The target is SirA, the sporulation inhibitor of replication protein from Bacillaceae.

Target sequence: MREYKIFLVREPLSIEFYGKEHKIYQLVYEYYYSTIELRKIIEKQLEYITEPIPLFELHTFIRKMNPDQIYLYEETGEYLLELADGAKAQLKMYPNELIIYAEGTLEAETIFFELLRKFRSTFIAIDVKDQRFGWLRPIAYQKYI

Starting minibinder, the first parent sequence: MKFGKNPLDEENIKKIFEIAAQGLTKEEWIELFLELPGLPEPWKESLFLQYYGGTKEEFEEVMKEVRRRRQ

Modelled complex:
Amino acid sequence: MREYKIFLVREPLSIEFYGKEHKIYQLVYEYYYSTIELRKIIEKQLEYITEPIPLFELHTFIRKMNPDQIYLYEETGEYLLELADGAKAQLKMYPNELIIYAEGTLEAETIFFELLRKFRSTFIAIDVKDQRFGWLRPIAYQKYI
Amino acid sequence: MKFGKNPLDEENIKKIFEIAAQGLTKEEWIELFLELPGLPEPWKESLFLQYYGGTKEEFEEVMKEVRRRRQ
């Protein structure tokens, strides 16, 4: 099962971290393997570089886009999807981060990534276990063409 | 205001946004959250942070009082 932690990076700082995404990955990695006291410090560092995610606006946006395979488990506020090939993904929503769990083909989490990149430009996704990380929207929109 | 059915239906979401946008006091946030027991706590926190402009610690104080009044 794949797990992604997703943060909304503050707009001025997203430019500073372009090409330096590994530094955000390292903070998340250290959080997993740290003492309780160090985790509190890392949480403050993450709060400094990220902004709260507007979950009601995100919810409204997902419903507006209305993908056929996405449904809301209202008691938890989690989105679930299942593809015809049996691939599955779950989106958990917190003010400080989003968490995506996915299994099967990569198409499952890609559906959530496509929604998120349309919602905001500075989401970064971190997969600690597989050592993968990157912006959901390519910064190329901010470059000369 | 009463949200006696699904707080996440379209009509209730509109009402929640309209109420939150009025610039509520902490007491009014407590009253709102008492009326929304079915709304997930992360979503309550997101509304509070966005519209009240407070801190997570202030939200936790609000929710502590909400839980106390429900006992």

All structures and outcomes here are computed, not measured, and reflect how a structure prediction model rates each mutant's interface.

## Mutant 1

What happens if the binder takes three changes: serine 46 to glycine, leucine 47 to phenylalanine and leucine 49 to glutamate?

Prediction: The mutant ranks far lower, with no reliable placement on the target. In the parent, Ser46 hydrogen-bonds to the backbone of target Ile53 and Leu55, while Leu47 and Leu49 rest against target Phe56 and Pro52. Glycine cannot make those side-chain bonds and glutamate brings charge to a nonpolar contact, so several causes are plausible.

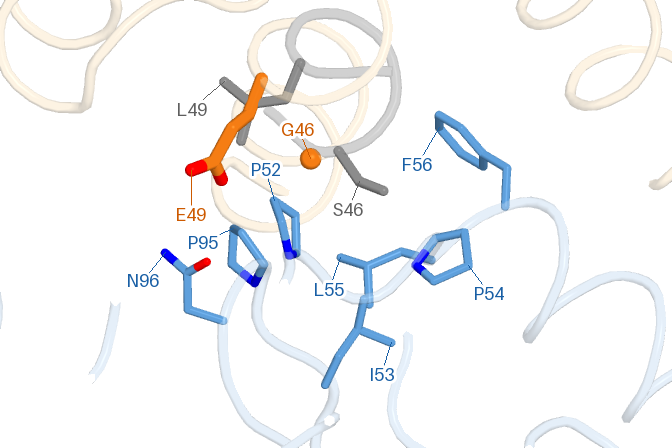
Serine 46 to glycine and leucine 49 to glutamate near target Pro52, Ile53 and Leu55, with old side chains gray, new ones orange and target residues blue. The close-ups each come from a single predicted structure, whose polar contacts are dashed; some don't hold up in repeat predictions, and the text doesn't count them.

## Mutant 2

How do asparagine 6 to aspartate, leucine 8 to tyrosine and proline 42 to leucine fare?

Prediction: A much weaker binder is expected, and its pose is uncertain. The parent's Asn6 and Leu8 both meet target Glu74, and Pro42 lies against target Tyr94. Aspartate may repel Glu74, though its effect is not isolated.

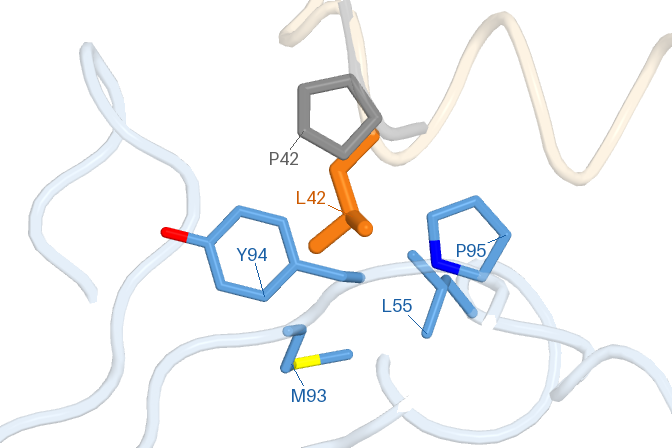
Proline 42 to leucine, laid onto the parent's pose near target Tyr94 and Pro95.

## Mutant 3

What about asparagine 6 to glutamine with proline 40 to tyrosine?

Prediction: The pair is computed to be strongly unfavorable, leaving no dependable pose. A longer amide could misplace Asn6's hydrogen bond to target Glu74, or tyrosine could crowd the spot where Pro40 meets target Thr76.

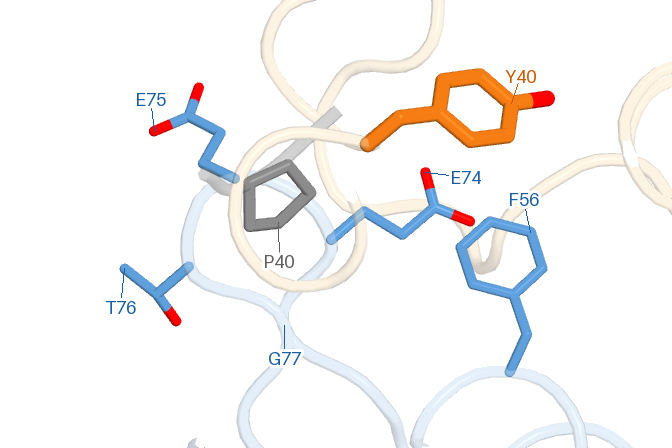
Proline 40 to tyrosine, laid onto the parent's pose near target Thr76 and Gly77.

## Mutant 4

Does isoleucine 13 to valine matter?

Prediction: The ranking is essentially unchanged, and the parent stays. This first-helix position touches target Phe56 with either side chain, so the extra carbon seems dispensable.

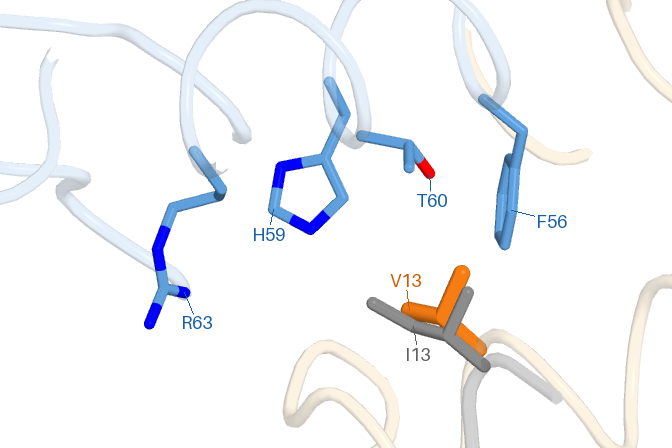
Isoleucine 13 to valine beside target Phe56, His59 and Thr60.

## Mutant 5

What does leucine 47 to valine do in the third helix?

Prediction: The change is computed to be neutral and is not kept. Valine preserves leucine's contact with target Phe56, suggesting that a smaller aliphatic group suffices.

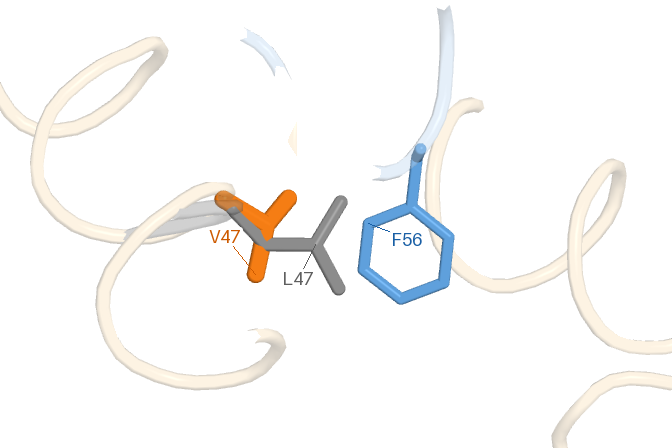
Leucine 47 to valine beside target Phe56.

## Mutant 6

How does the binder respond to glutamate 10 to proline and proline 40 to alanine?

Prediction: It ranks lower, and its placement becomes doubtful. Glu10 has no lasting target contact in the parent, but proline could disturb the first helix. Alanine could loosen the loop that holds Pro40 against target Thr76.

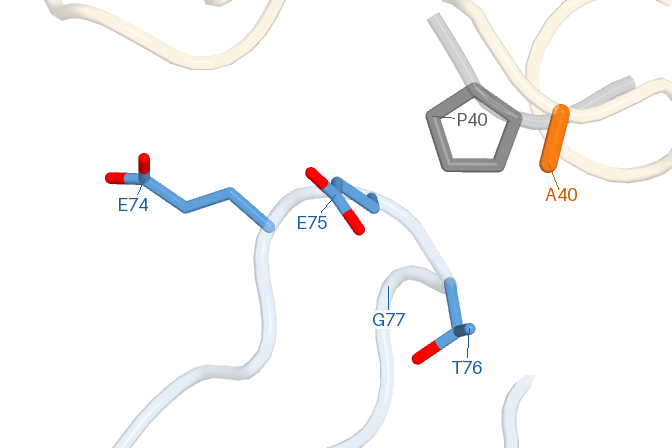
Proline 40 to alanine near target Thr76 and Gly77.

## Mutant 7

What follows from phenylalanine 17 to leucine, tryptophan 43 to tyrosine and leucine 47 to phenylalanine?

Prediction: The mutant ranks about level with the parent, which is retained. Position 17 loses its contact with target Phe56, while position 47 keeps its own. Tyr43 gives up target Met93 but reaches target Leu55 and hydrogen-bonds to the backbone of target Gly77. Gains and losses may cancel.

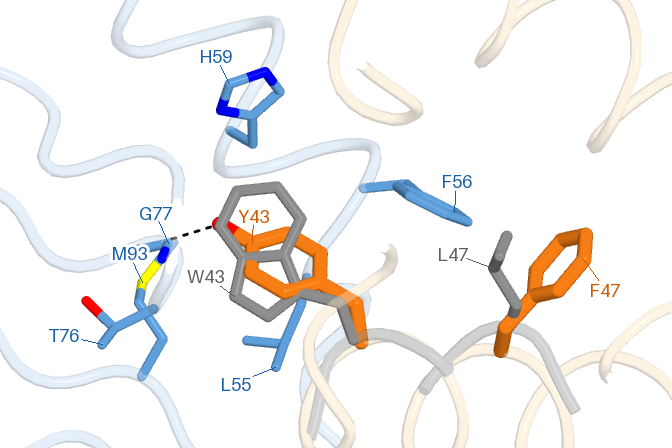
Tryptophan 43 to tyrosine and leucine 47 to phenylalanine near target Phe56, His59 and Gly77.

## Mutant 8

What is the effect of glutamate 45 to tryptophan with leucine 49 to valine?

Prediction: The combination is computed to be unfavorable. The two positions still touch target Pro95 and Pro52, respectively. Elsewhere, despite some new contacts, Ser46 loses its hydrogen bond to target Ile53 and Ile16 leaves target Phe56, suggesting a shifted fit.

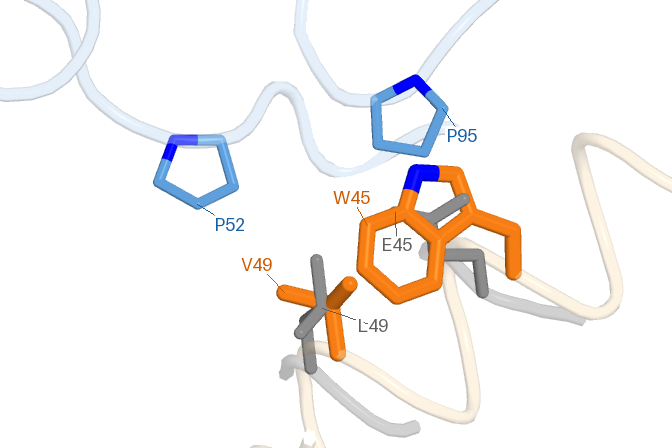
Glutamate 45 to tryptophan and leucine 49 to valine beside target Pro95 and Pro52.

## Mutant 9

How does leucine 47 to lysine compare with the parent?

Prediction: This mutant is expected to bind far more weakly, and no convincing pose emerges. Leu47 lies against target Phe56, where burying a charged group is probably costly.

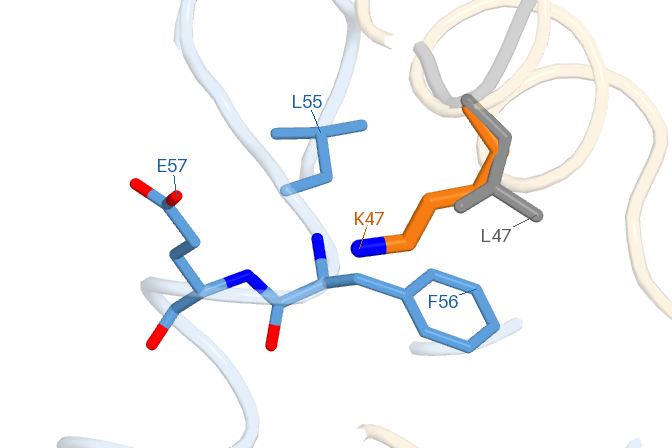
Leucine 47 to lysine, laid onto the parent's pose near target Leu55, Phe56 and Glu57.

## Mutant 10

Where do serine 46 to arginine, glutamine 50 to asparagine and glutamate 57 to valine leave the binder?

Prediction: It ranks much lower, without a trustworthy pose. Arginine may be too large for Ser46's place against the target backbone, and asparagine may fall short of Gln50's hydrogen-bond partner, target Glu57. The binder's own Glu57 only grazes target Lys44 in the parent.

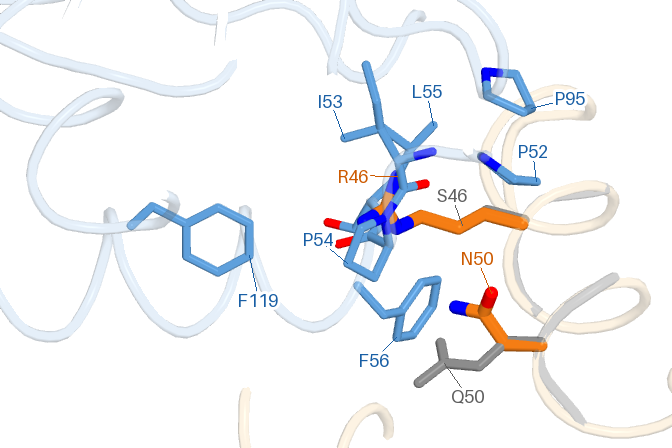
Serine 46 to arginine and glutamine 50 to asparagine, laid onto the parent's pose near target Ile53, Pro54 and Leu55.

## Mutant 11

What comes of glutamate 45 to arginine and glutamate 57 to aspartate?

Prediction: A weaker binder is expected. Arg45 keeps the contact with target Pro95, but Asp57 loses the faint one with target Lys44, and Leu49 leaves target Pro52. These small shifts offer no clear explanation.

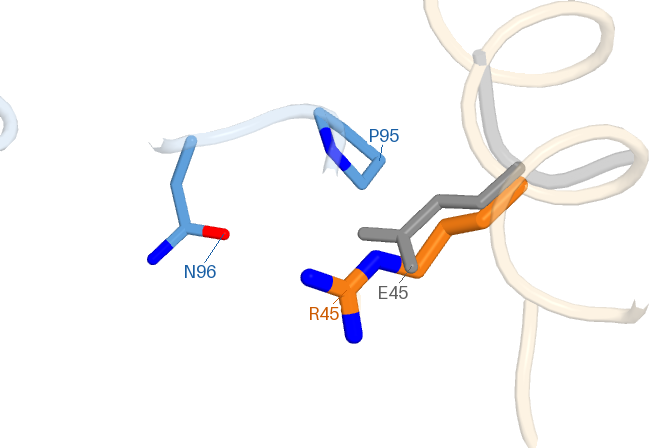
Glutamate 45 to arginine beside target Pro95 and Asn96.

## Mutant 12

What does leucine 47 to tryptophan bring?

Prediction: The mutant ranks lower and cannot be placed with confidence. The double ring is probably too bulky for leucine's space beside target Phe56.

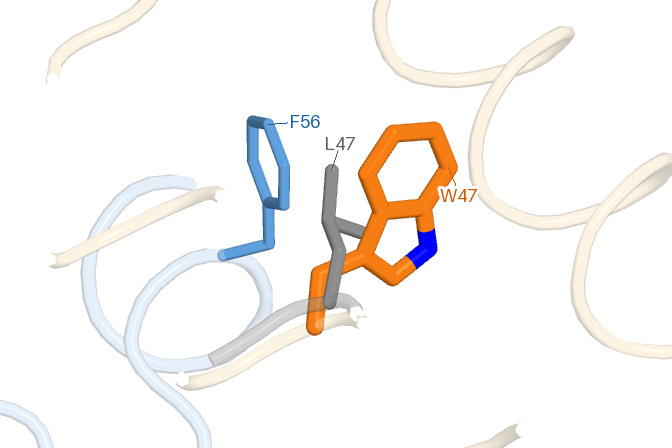
Leucine 47 to tryptophan beside target Phe56.

## Mutant 13

And leucine 47 to phenylalanine on its own?

Prediction: This is computed to be unfavorable. Phe47 still touches target Phe56, and Leu8 now does too, but Trp43 loses that contact and Pro42 leaves target Tyr94. The ring may displace its neighbors, a cost the other changes in mutant 7 may have offset.

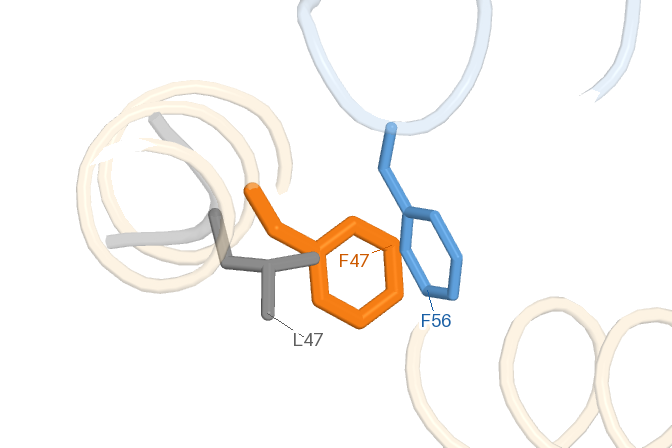
Leucine 47 to phenylalanine beside target Phe56.

## Mutant 14

How do lysine 44 to leucine and glutamine 50 to valine perform together?

Prediction: The mutant ranks higher and becomes the parent sequence. Position 50 trades a hydrogen bond to target Glu57 for nonpolar contact with target Pro54, and Trp43 additionally reaches target Leu55 and Leu72. Position 44 has no stable target contact either way. Better packing is a plausible cause, but neither change is tested alone.

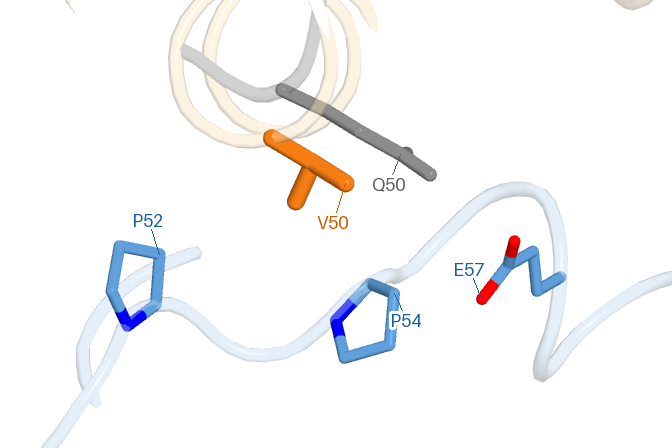
Glutamine 50 to valine near target Pro52, Pro54 and Glu57.

## Mutant 15

What does phenylalanine 17 to leucine do in this parent?

Prediction: A much stronger binder is expected, and the change is carried forward. Phe17 touches target Phe56 and Glu57, whereas Leu17 keeps only Glu57, so the contacts do not explain the gain. Leucine may relieve crowding, a benefit that the different sequence of mutant 7 could have hidden.

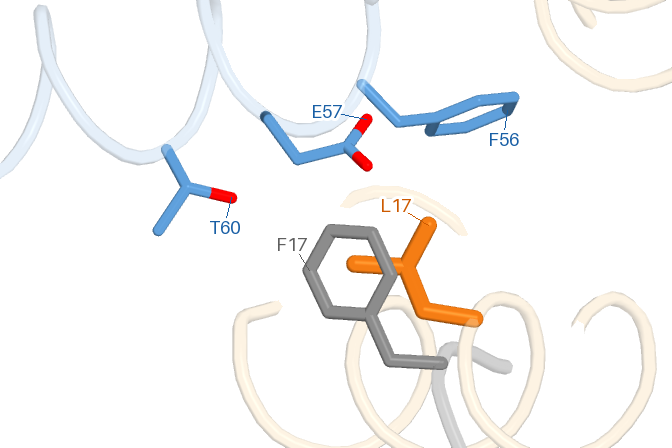
Phenylalanine 17 to leucine near target Phe56, Glu57 and Thr60.

## Mutant 16

What happens with leucine 8 to phenylalanine, glycine 38 to proline and tryptophan 43 to tyrosine?

Prediction: The set is computed to be favorable and gives the new parent sequence. Phe8 keeps target Glu74 and adds target His59 and Leu72, both of which position 43 gives up. Tyr43's hydroxyl bonds to the backbone of target Gly77. Pro38 loses glycine's slight touch on target Glu74 but may stiffen the loop. The two aromatic rings appear complementary, though the credit cannot be divided.

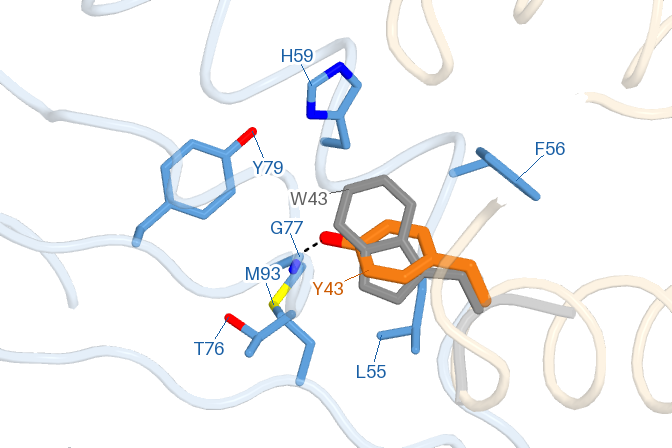
Tryptophan 43 to tyrosine among target Leu55, Phe56, Gly77 and Met93.

## Mutant 17

What results from leucine 47 to phenylalanine with valine 50 to alanine?

Prediction: The mutant ranks far lower, so the parent stands. Val50 covers target Pro52 and Pro54, while alanine merely brushes Pro52. Phe47 still meets target Phe56, but this change is unfavorable alone in mutant 13, so both may contribute.

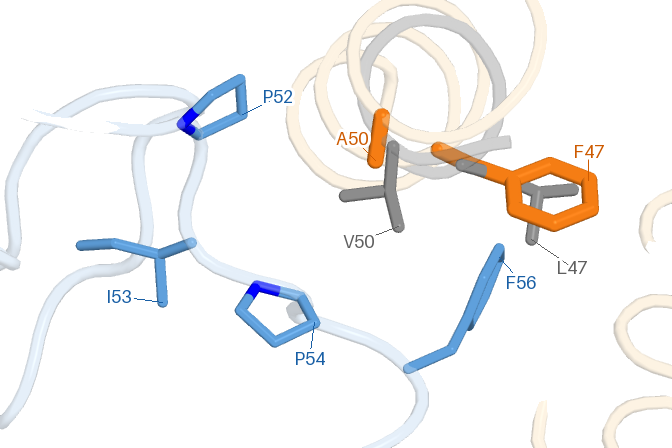
Valine 50 to alanine and leucine 47 to phenylalanine near target Pro52, Pro54 and Phe56.

## What SirA asks of a binder

The best design is mutant 16, which also carries the changes of mutants 14 and 15. It ranks far above the start, with a confidently predicted interface.

Final sequence: MKFGKNPFDEENIKKILEIAAQGLTKEEWIELFLELPPLPEPYLESLFLVYYGGTKEEFEEVMKEVRRRRQ

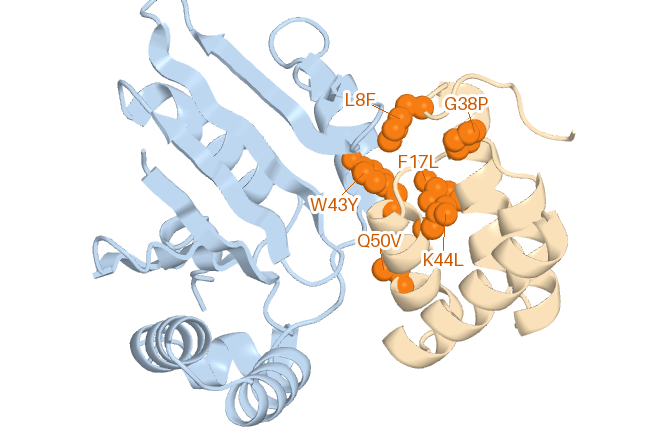
The final complex, with the target pale blue, the binder pale orange and side chains that differ from the start as orange spheres.

The predictions favor a nonpolar cluster around target Phe56, formed in the final model by binder Ile13, Ile16, Leu17, Leu39, Tyr43 and Leu47. Moderate size suits it: leucine outranks phenylalanine at 17, and valine is tolerated at 13 and 47.

Beside that cluster, the favored design places Phe8 against target His59, Leu72 and Glu74, and Leu49 and Val50 over the target's Pro52 and Pro54 patch. Tyr43 and the small Ser46 hydrogen-bond to the target backbone, and Tyr51 bonds to target Glu57. Binder Pro40, Pro42 and Glu45 meet target Thr76, Tyr94 and Pro95, respectively.

The clearest things the predictions disfavor are lysine and aromatic rings at binder position 47. Every mutant that replaces Asn6, Pro40, Pro42, Glu45, Ser46 or Leu49 also ranks lower, but each carries several changes, so the case for keeping those residues is more tentative.